# Side-chain edits in a nanobody against an IS200/IS605 family transposase

A binder at this site had to meet two kinds of surface at once. Prolines and a phenylalanine offered nonpolar faces to bury, while lysines, histidines and glutamates required polar partners or continued access to water. The target was an IS200/IS605 family transposase from Chloroflexota, possibly a single domain of it, and the binder was a 125-residue nanobody. All structures and all gains, losses and ties described here were estimated by computation, not measured.

Target sequence: MPYYELYYHLVWSTKHRAPLLTAVIEPIIYQYMRHKAHSLEAIIHALNGIEDHVHMVVTIPPKLAVAKFIGQVKGVASTRFNKEHKEHPPFFWQTEYSAFSFDKKRLPYVIAYVNRQKEHHAQHELIPLLEKDGTEDQQQTIHEPMGIYLPNYDQWFKEMQAT

Starting nanobody: QVQLVETGGGLVQAGGSLRLSCAASGRTDGLVWMAWFRQAPGTEREFVALISVKGATAYADSVKGRFVISRDNDKNMAYLQMNSLKSEDTAIYYCGAMVKRDDDDDDEDNYDEYWGQGTQVTVSS

The predicted pose of the binder on its target:
């Protein structure tokens, strides 16, 4: 068994950010995503979101490309939902996604941010880098990916806790 | 393969009402849903409302209780009744539609998205 400590923060949105993940639909979609992720031998550390997007904190086996994991989890969830729940509007994801890797020291803080997602959005207490869903321009965005993981970790940590 | 034409835009005083119409023509037998989006100058296009061919609806929070989306299946028409209009509702309103290409395939890449040209709604104070 290979040893790995790989942690990803994944974000993706509903098609055109339509508010499809209602209180009724969200648990159904999340169950399908969890079931598929488990079948791919991934470990979900957190899964939460609001009506128009999802955050997943996950460990993915190194043999599986991140893009393939995301495509399969998203695709199974939407296809199964549309086959089994025709009483609801058809569910579609936006194609794009964002993915960050991070070290184990950050895991509890990323989990906490994701678990409070509905509170963060209701109170406008967002960390912009962690809210990207891959539809943004590939310009020099906020910070280099290392901005969250630089020696300024204490400042980043205070900002995470203020949310 | 599918054309969408919006009508019904115009100038209206705050507190007033407008009804937008969208006609879908062409190969509409795979139609899954129709929707309204809007875009104000200097902003991104935002979701307004959606209706599926089975009548299920969804609304943006900013329009809930004021806007009503409806559909005429016989004519491939979608309507947006806009009540209690505010100046922030001023935008170009676009009709969109999602159409399934092959009835036997439920993969997301088996769907095509179409857009209309837009209709201007201006709400004066």
């Amino acid at each position: 068994m290979p040893y790995y400590e790989l942690y990803y923060h994944l974000v993706w949105s509903t098609k055109h950010r339509a508010p499809l993940l209602t209180a009724v639909i969200e648990p159904i979609i999340y169950q399908y995503m969890r079931h598929k992720a488990h079948s791919l031998e991934a470990i979900i550390h957190a899964l939460n979101g609001i009506e128009d997007h999802v955050h997943m904190v996950v460990t993915i086996p190194p043999k599986l490309a991140v893009a393939k994991f995301i495509g399969q989890v998203k695709g199974v969830a939407s296809t199964r939902f549309n086959k089994e729940h025709k009483e609801h509007p058809p569910f579609f994801w936006q194609t794009e996604y964002s993915a960050f890797s991070f070290d184990k020291k950050r895991l509890p803080y990323v989990i906490a941010y994701v678990n409070r997602q509905k509170e963060h959005h209701a109170q406008h207490e967002l960390i912009p880098l962690l809210e990207k869903d891959g539809t943004e321009d590939q310009q020099q965005t906020i910070h280099e990916p290392m901005g969250i993981y630089l020696p300024n970790y204490d400042q980043w940590f205070k900002e995470m806790q203020a949310t | 393969q599918v054309q969408l034409v919006e009508t019904g835009g115009g100038l209206v005083q705050a507190g007033g009402s407008l009804r937008l119409s969208c006609a879908a023509s062409g190969r509409t037998d795979g139609l899954v849903w129709m929707a309204w989006f809007r875009q104000a100058p200097g902003t991104e296009r935002e979701f307004v409302a959606l209706i599926s061919v089975k009548g299920a609806t969804a609304y943006a929070d900013s329009v809930k209780g004021r806007f009503v989306i409806s559909r005429d299946n016989d004519k491939n028409m979608a309507y947006l009744q806009m009540n209690s209009l505010k100046s922030e509702d001023t935008a170009i309103y676009y009709c969109g539609a999602m159409v399934k290409r092959d009835d036997d395939d439920d993969d997301e890449d088996n769907y095509d998205e179409y857009w209309g040209q837009g209709t201007q709604v201006t709400v004066s104070s």

Residues were numbered sequentially along each chain, without an antibody numbering scheme. Every edit was made in the nanobody, and each mutant was built on and compared with the running best, initially the starting design.

## K54E + M98L

K54E + M98L was strongly disfavored by the calculation and yielded no reliable pose. In the starting design, CDR2 Lys54 had only grazed target Lys86, whereas CDR3 Met98 had rested against target Lys15 and Phe92. Branched leucine may have been unable to span those two residues as flexible methionine did, although the edits were not separated.

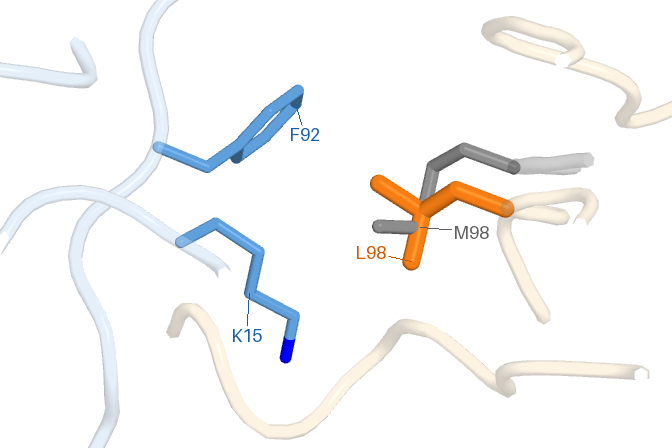
M98L near target Lys15 and Phe92, with the old side chain in gray, the new one in orange and target residues in blue. Here and below, any dashes link polar atoms that lie close in one sampled model; the discussion ignores those that don't recur across predictions.

## A56I + Y111L

The A56I + Y111L mutant scored far below the starting design. CDR2 Ala56 had sat against target His88 and Pro89, and CDR3 Tyr111 against target Phe92. The mutant could not be placed with confidence, so crowding by isoleucine and loss of an aromatic contact both remained possible causes.

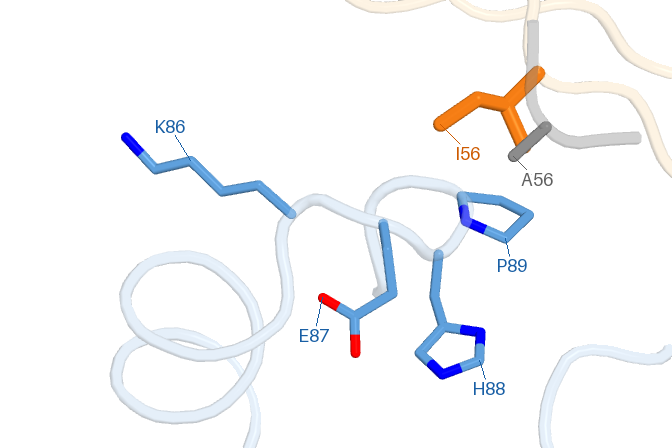
A56I beside target Lys86, Glu87, His88 and Pro89.

## W33Y + Y59I

W33Y + Y59I was predicted to strengthen binding greatly and became the running best. In CDR1, Tyr33 kept the tryptophan's contacts with target Pro90 and Phe92. In CDR2, Ile59 only brushed target Pro19, as the tyrosine had. Binder Ser52 and Lys54 gained packing against target Pro90 and Lys86, respectively, while binder Glu108 lost contact with target Phe92. The smaller ring at position 33 may have let CDR2 settle closer, but neither edit could be credited alone.

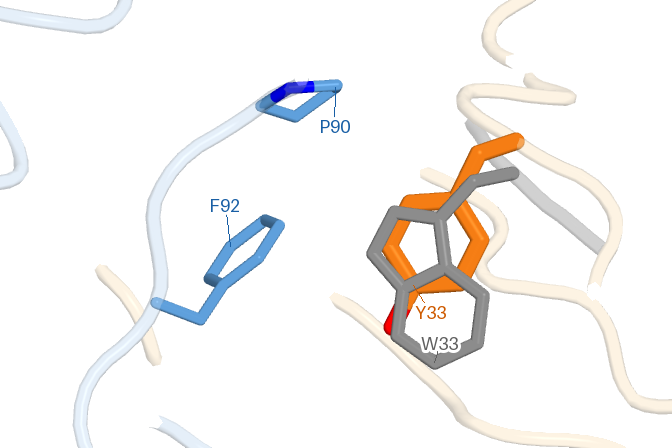
W33Y with target Pro90 and Phe92.

## I59Y + E113L

I59Y + E113L was expected to reduce affinity sharply, and no dependable pose emerged. The first edit restored the original tyrosine at a marginal contact. The second removed a CDR3 carboxylate that had formed a salt bridge with target Lys15 and a hydrogen bond with target His16. Leucine could make neither, which made E113L the more plausible cause.

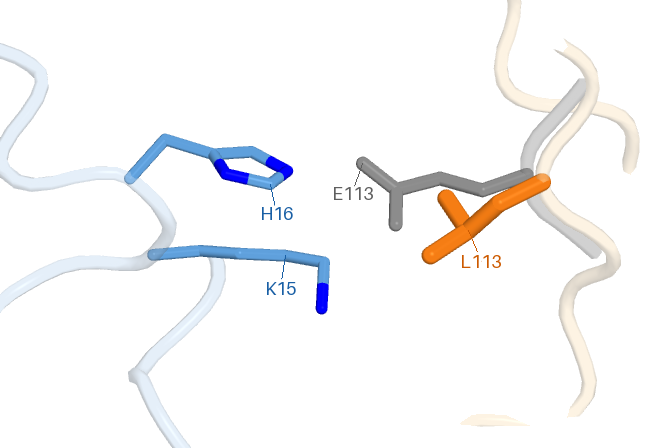
E113L overlaid on the earlier design's pose, with target Lys15 and His16.

## I59M + D106S

With I59M + D106S, the modelled interaction was essentially unchanged, and the running best was kept. Met59 remained at the edge of target Pro19. In CDR3, Ser106 gave up the aspartate's packing against target Lys83, while binder Val32 picked up target Phe92. The lysine contact appeared dispensable in this background, unless the changes offset each other.

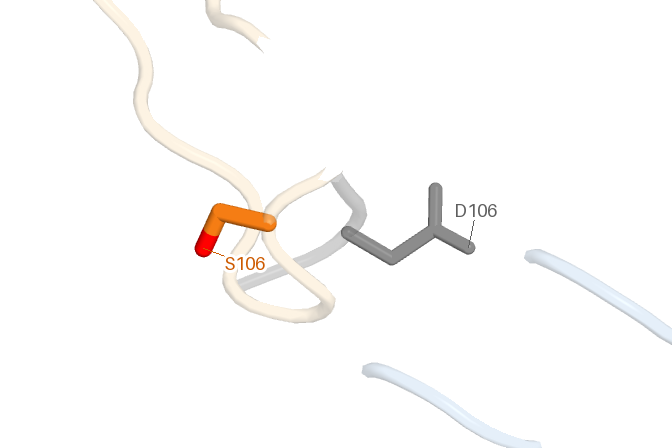
D106S with the old binder overlaid on the new pose and no target residue near enough to draw.

## L50I + D106L

The calculation heavily disfavored L50I + D106L and found no convincing pose. CDR2 Leu50 had lightly touched target Leu20 and Pro89, and binder Asp106 had lain against target Lys83. Because serine had been tolerated at position 106, loss of charge alone was an unlikely explanation. A greasy side chain beside the lysine, or branching nearer the backbone at position 50, may have mattered more.

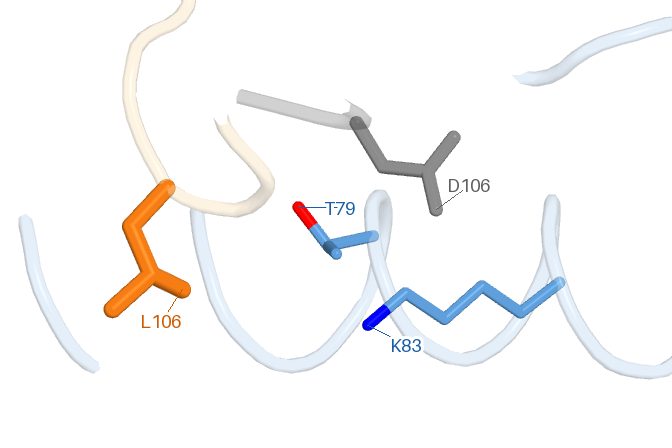
D106L overlaid on the earlier design's pose, with target Thr79 and Lys83.

## A58Y + Y111M

A58Y + Y111M scored far below the running best, with no trustworthy placement on the target. CDR2 Ala58 had just reached target Leu20 and Pro89, and a tyrosine there may not have had room. Methionine at position 111 also removed the ring that had met target Phe92.

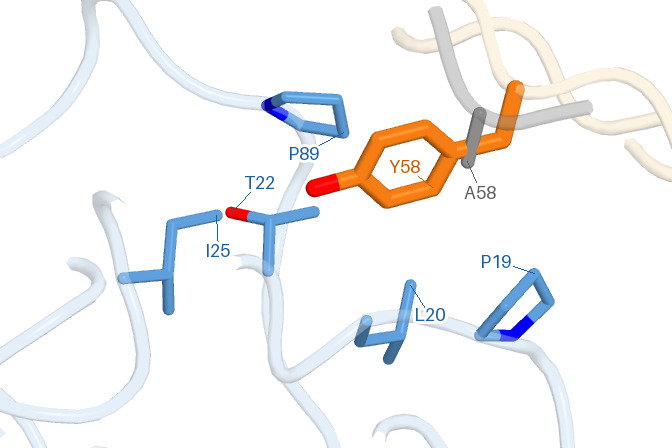
A58Y among target Pro19, Leu20, Thr22, Ile25 and Pro89.

## M98E + Y111T

The modelled interaction became much weaker with M98E + Y111T. Glu98 formed a salt bridge with target Lys15 but lost the methionine's contact with target Phe92. Thr111 still touched that phenylalanine, and binder Val32 now reached it too. The new ion pair apparently did not compensate for replacing two large, mostly nonpolar neighbors of the ring with polar ones.

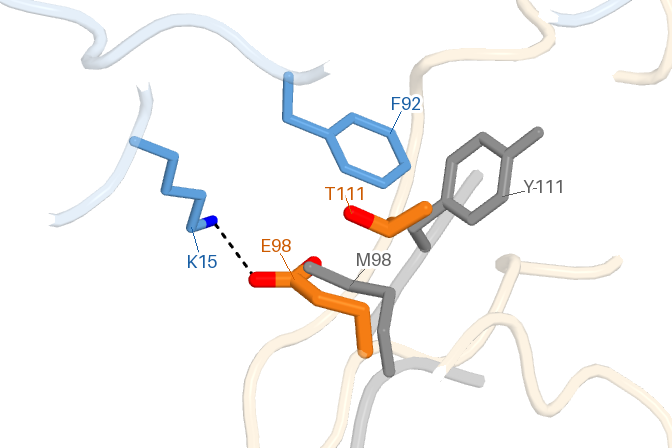
M98E and Y111T with target Lys15 and Phe92.

## E108Y + E113Q

E108Y + E113Q was predicted to weaken binding severely and left the pose unresolved. CDR3 Glu108 had hydrogen-bonded to target Ser78, and binder Glu113 had engaged target Lys15 and His16. Glutamine could still form hydrogen bonds but not the salt bridge. The result was consistent with a need for charge at position 113, although the bulky Tyr108 could also have been responsible.

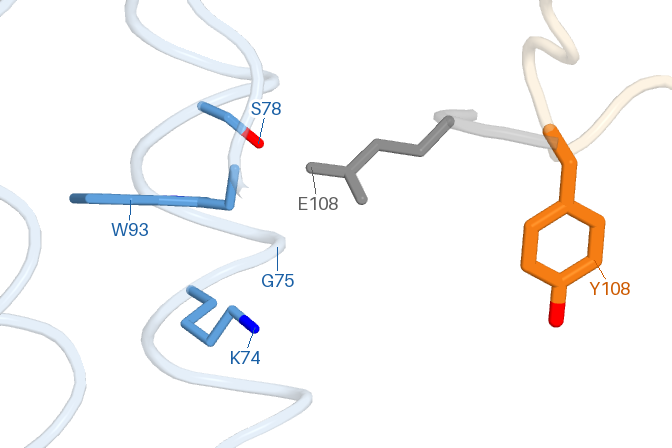
E108Y overlaid on the earlier design's pose, with target Lys74, Gly75, Ser78 and Trp93.

## V32L + L50F

V32L + L50F also scored far below the running best. CDR1 Val32 had rested on target Pro90, and binder Leu50 had skimmed target Leu20 and Pro89. Both edits added nonpolar bulk that may have held the nanobody away from the proline-rich loop, but no reliable pose was available to confirm this.

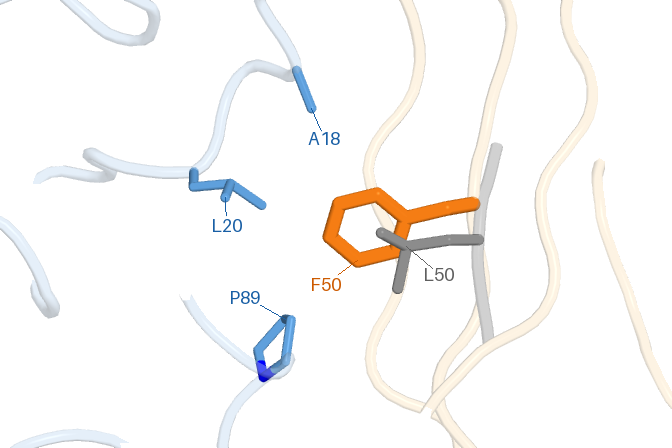
L50F near target Ala18, Leu20 and Pro89.

## K54E + D102N

K54E + D102N was expected to enhance affinity and became the running best. Glu54 only grazed target Lys86, where Lys54 had packed, and CDR3 position 102 made no persistent target contact before or after. Binder Ala58 gained packing on target Pro89. Binder Asp106 gained a backbone hydrogen bond to target Thr79 and, in this model, formed a salt bridge with target Lys83.

Relief of repulsion between the lysines may have helped, as may one fewer charge in the acidic CDR3. The tolerance of Glu54 here also suggested that M98L had caused the first mutant's decline, although the backgrounds differed.

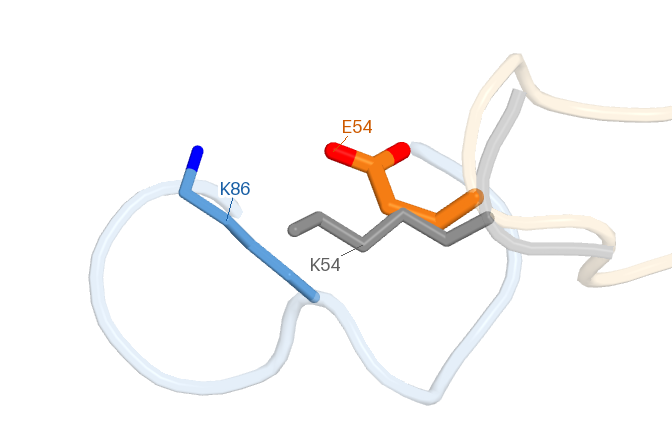
K54E beside target Lys86.

## Y33F + D106E

Y33F + D106E was strongly disfavored by the calculation. Phe33 retained target Pro90 and Phe92, and binder Val32 gained contact with the latter. Glu106 kept the backbone hydrogen bond to target Thr79 and the packing on Thr79 and Lys83, but lost the salt bridge. The longer side chain may have misplaced the carboxylate, and the missing hydroxyl at position 33 may also have contributed.

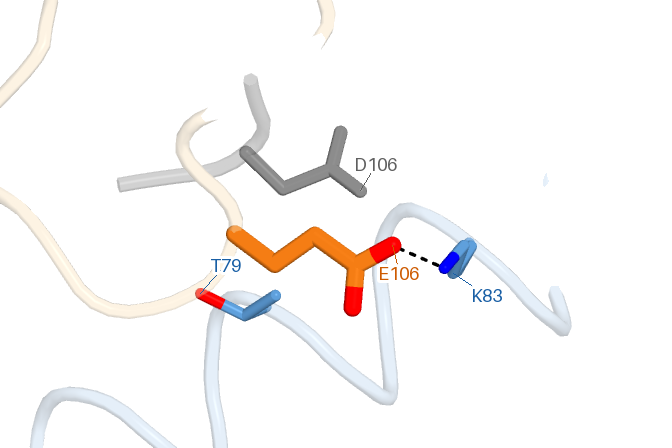
D106E with target Thr79 and Lys83.

## L50V + T57W

For L50V + T57W, the modelled interaction was much weaker. Val50 kept a slight contact with target Pro89 but no longer reached Pro90. CDR2 Trp57, despite its size, touched target Pro89 as lightly as threonine had. Binder Met98 and Asp106 lost their packing on target Lys15 and Lys83, respectively, suggesting a shifted interface. Binder Val32 gained target Phe92, and binder Asp61 moved away from the like charge of target Glu51, but these changes were evidently insufficient.

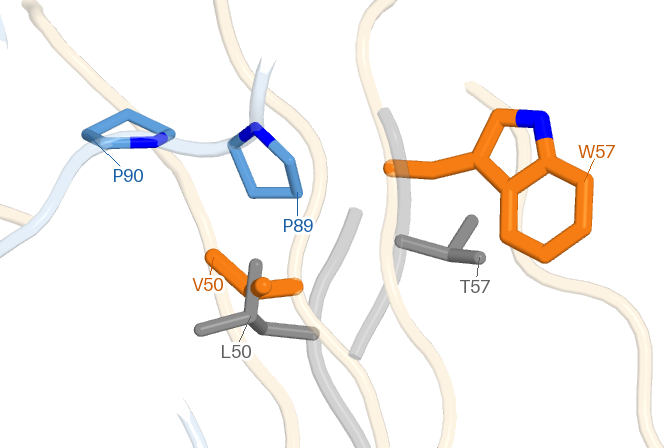
L50V and T57W with target Pro89 and Pro90.

## Y33F + E108Y

Y33F + E108Y was predicted to weaken binding markedly. Phe33 again kept both contacts. Tyr108 packed on target Gly75, whereas the glutamate had only brushed target Lys74 and Gly75 in the running best. Binder Asp106, however, lost its hydrogen bond to target Thr79 and both its packing and salt bridge with target Lys83. The new ring may have displaced this stretch of CDR3 from the target helix, although Y33F, shared with another disfavored mutant, could not be excluded.

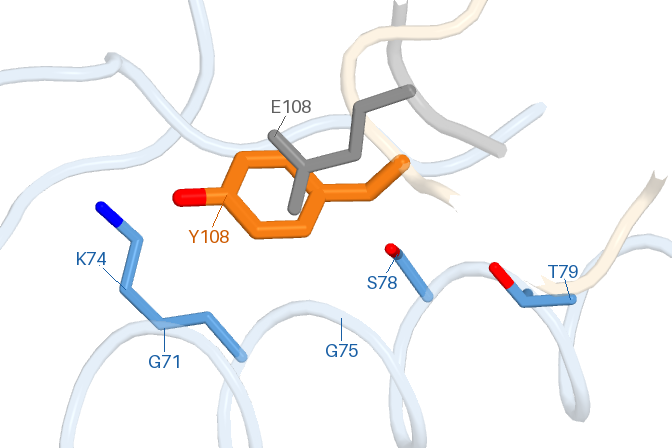
E108Y with target Gly71, Lys74, Gly75, Ser78 and Thr79.

## L50I + T57L

The L50I + T57L mutant scored far below the running best. Both new side chains barely reached target Pro89, and position 50 lost its light contact with target Pro90. As with L50V + T57W, binder Met98 and Asp106 no longer packed on target Lys15 and Lys83. The repeated pattern suggested that this part of CDR2 helped to set the position of the whole nanobody.

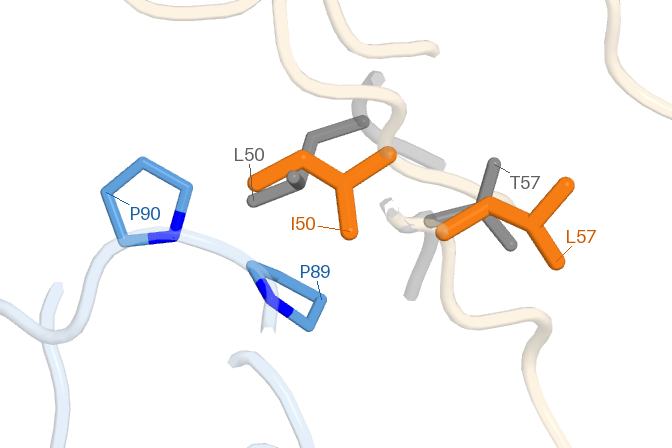
L50I and T57L with target Pro89 and Pro90.

## L50Y + Y111E

L50Y + Y111E was expected to reduce affinity substantially. Tyr50 improved on the leucine's light contacts, packing on target Leu20 and Pro89 and hydrogen-bonding to the backbone of target Pro90. Glu111 and binder Val32 both touched target Phe92, but binder Asp106 lost its hold on target Thr79 and Lys83. Those losses, together with a carboxylate placed against a nonpolar ring, probably outweighed the local gains.

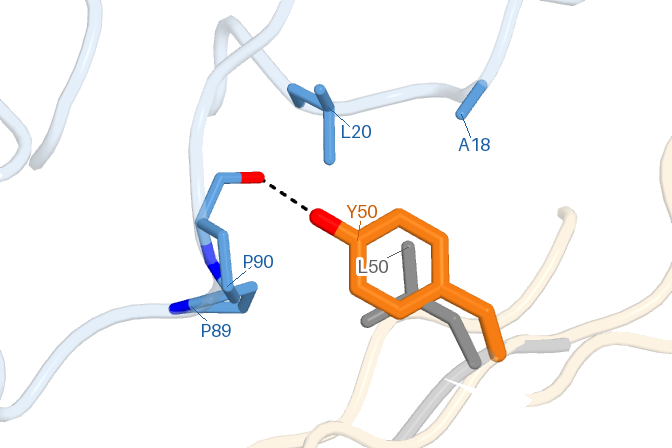
L50Y with target Ala18, Leu20, Pro89 and Pro90.

## The final design and the requirements of the site

The best design carried W33Y + Y59I + K54E + D102N. It scored far above the starting design, and its interface was predicted with confidence.

Final nanobody: QVQLVETGGGLVQAGGSLRLSCAASGRTDGLVYMAWFRQAPGTEREFVALISVEGATAIADSVKGRFVISRDNDKNMAYLQMNSLKSEDTAIYYCGAMVKRNDDDDDEDNYDEYWGQGTQVTVSS

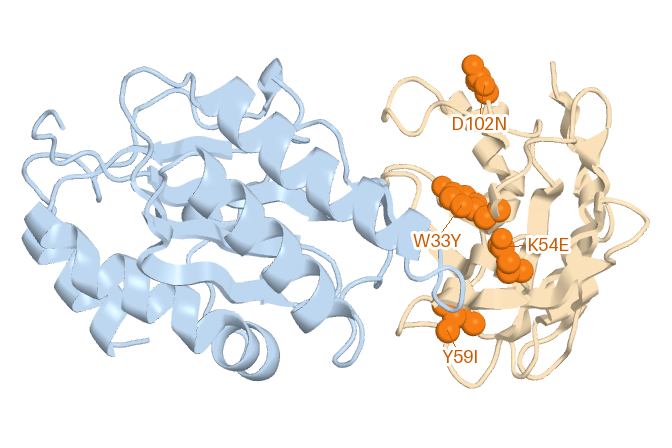
The final complex, with the target in pale blue, the nanobody in pale orange and side chains that differ from the start as orange spheres.

The predictions favored a closely fitted nonpolar core with acidic anchors, although paired edits left individual preferences uncertain. Binder Tyr33, Met98 and Tyr111 surrounded target Phe92, supporting two tyrosine rings and a flexible nonpolar chain there. Small binder residues, Val32, Ser52, Ala56 and Ala58, lined the target loop from His88 to Pro90, and no replacement of nearby binder Leu50 was favored. In the framework, Phe37 and Trp115 covered target His16, while Phe47 covered target Ala18 and Pro19; these were not varied.

Among the polar positions, the predictions favored glutamate at binder position 113 for target Lys15 and His16, and aspartate at 106 for target Thr79 and Lys83, though serine had been tolerated there earlier. They argued against extra bulk facing the prolines, loss of the tyrosine or methionine around target Phe92, and an aromatic residue at binder position 108. A new salt bridge or hydrogen bond did not rescue mutants that disturbed contacts elsewhere.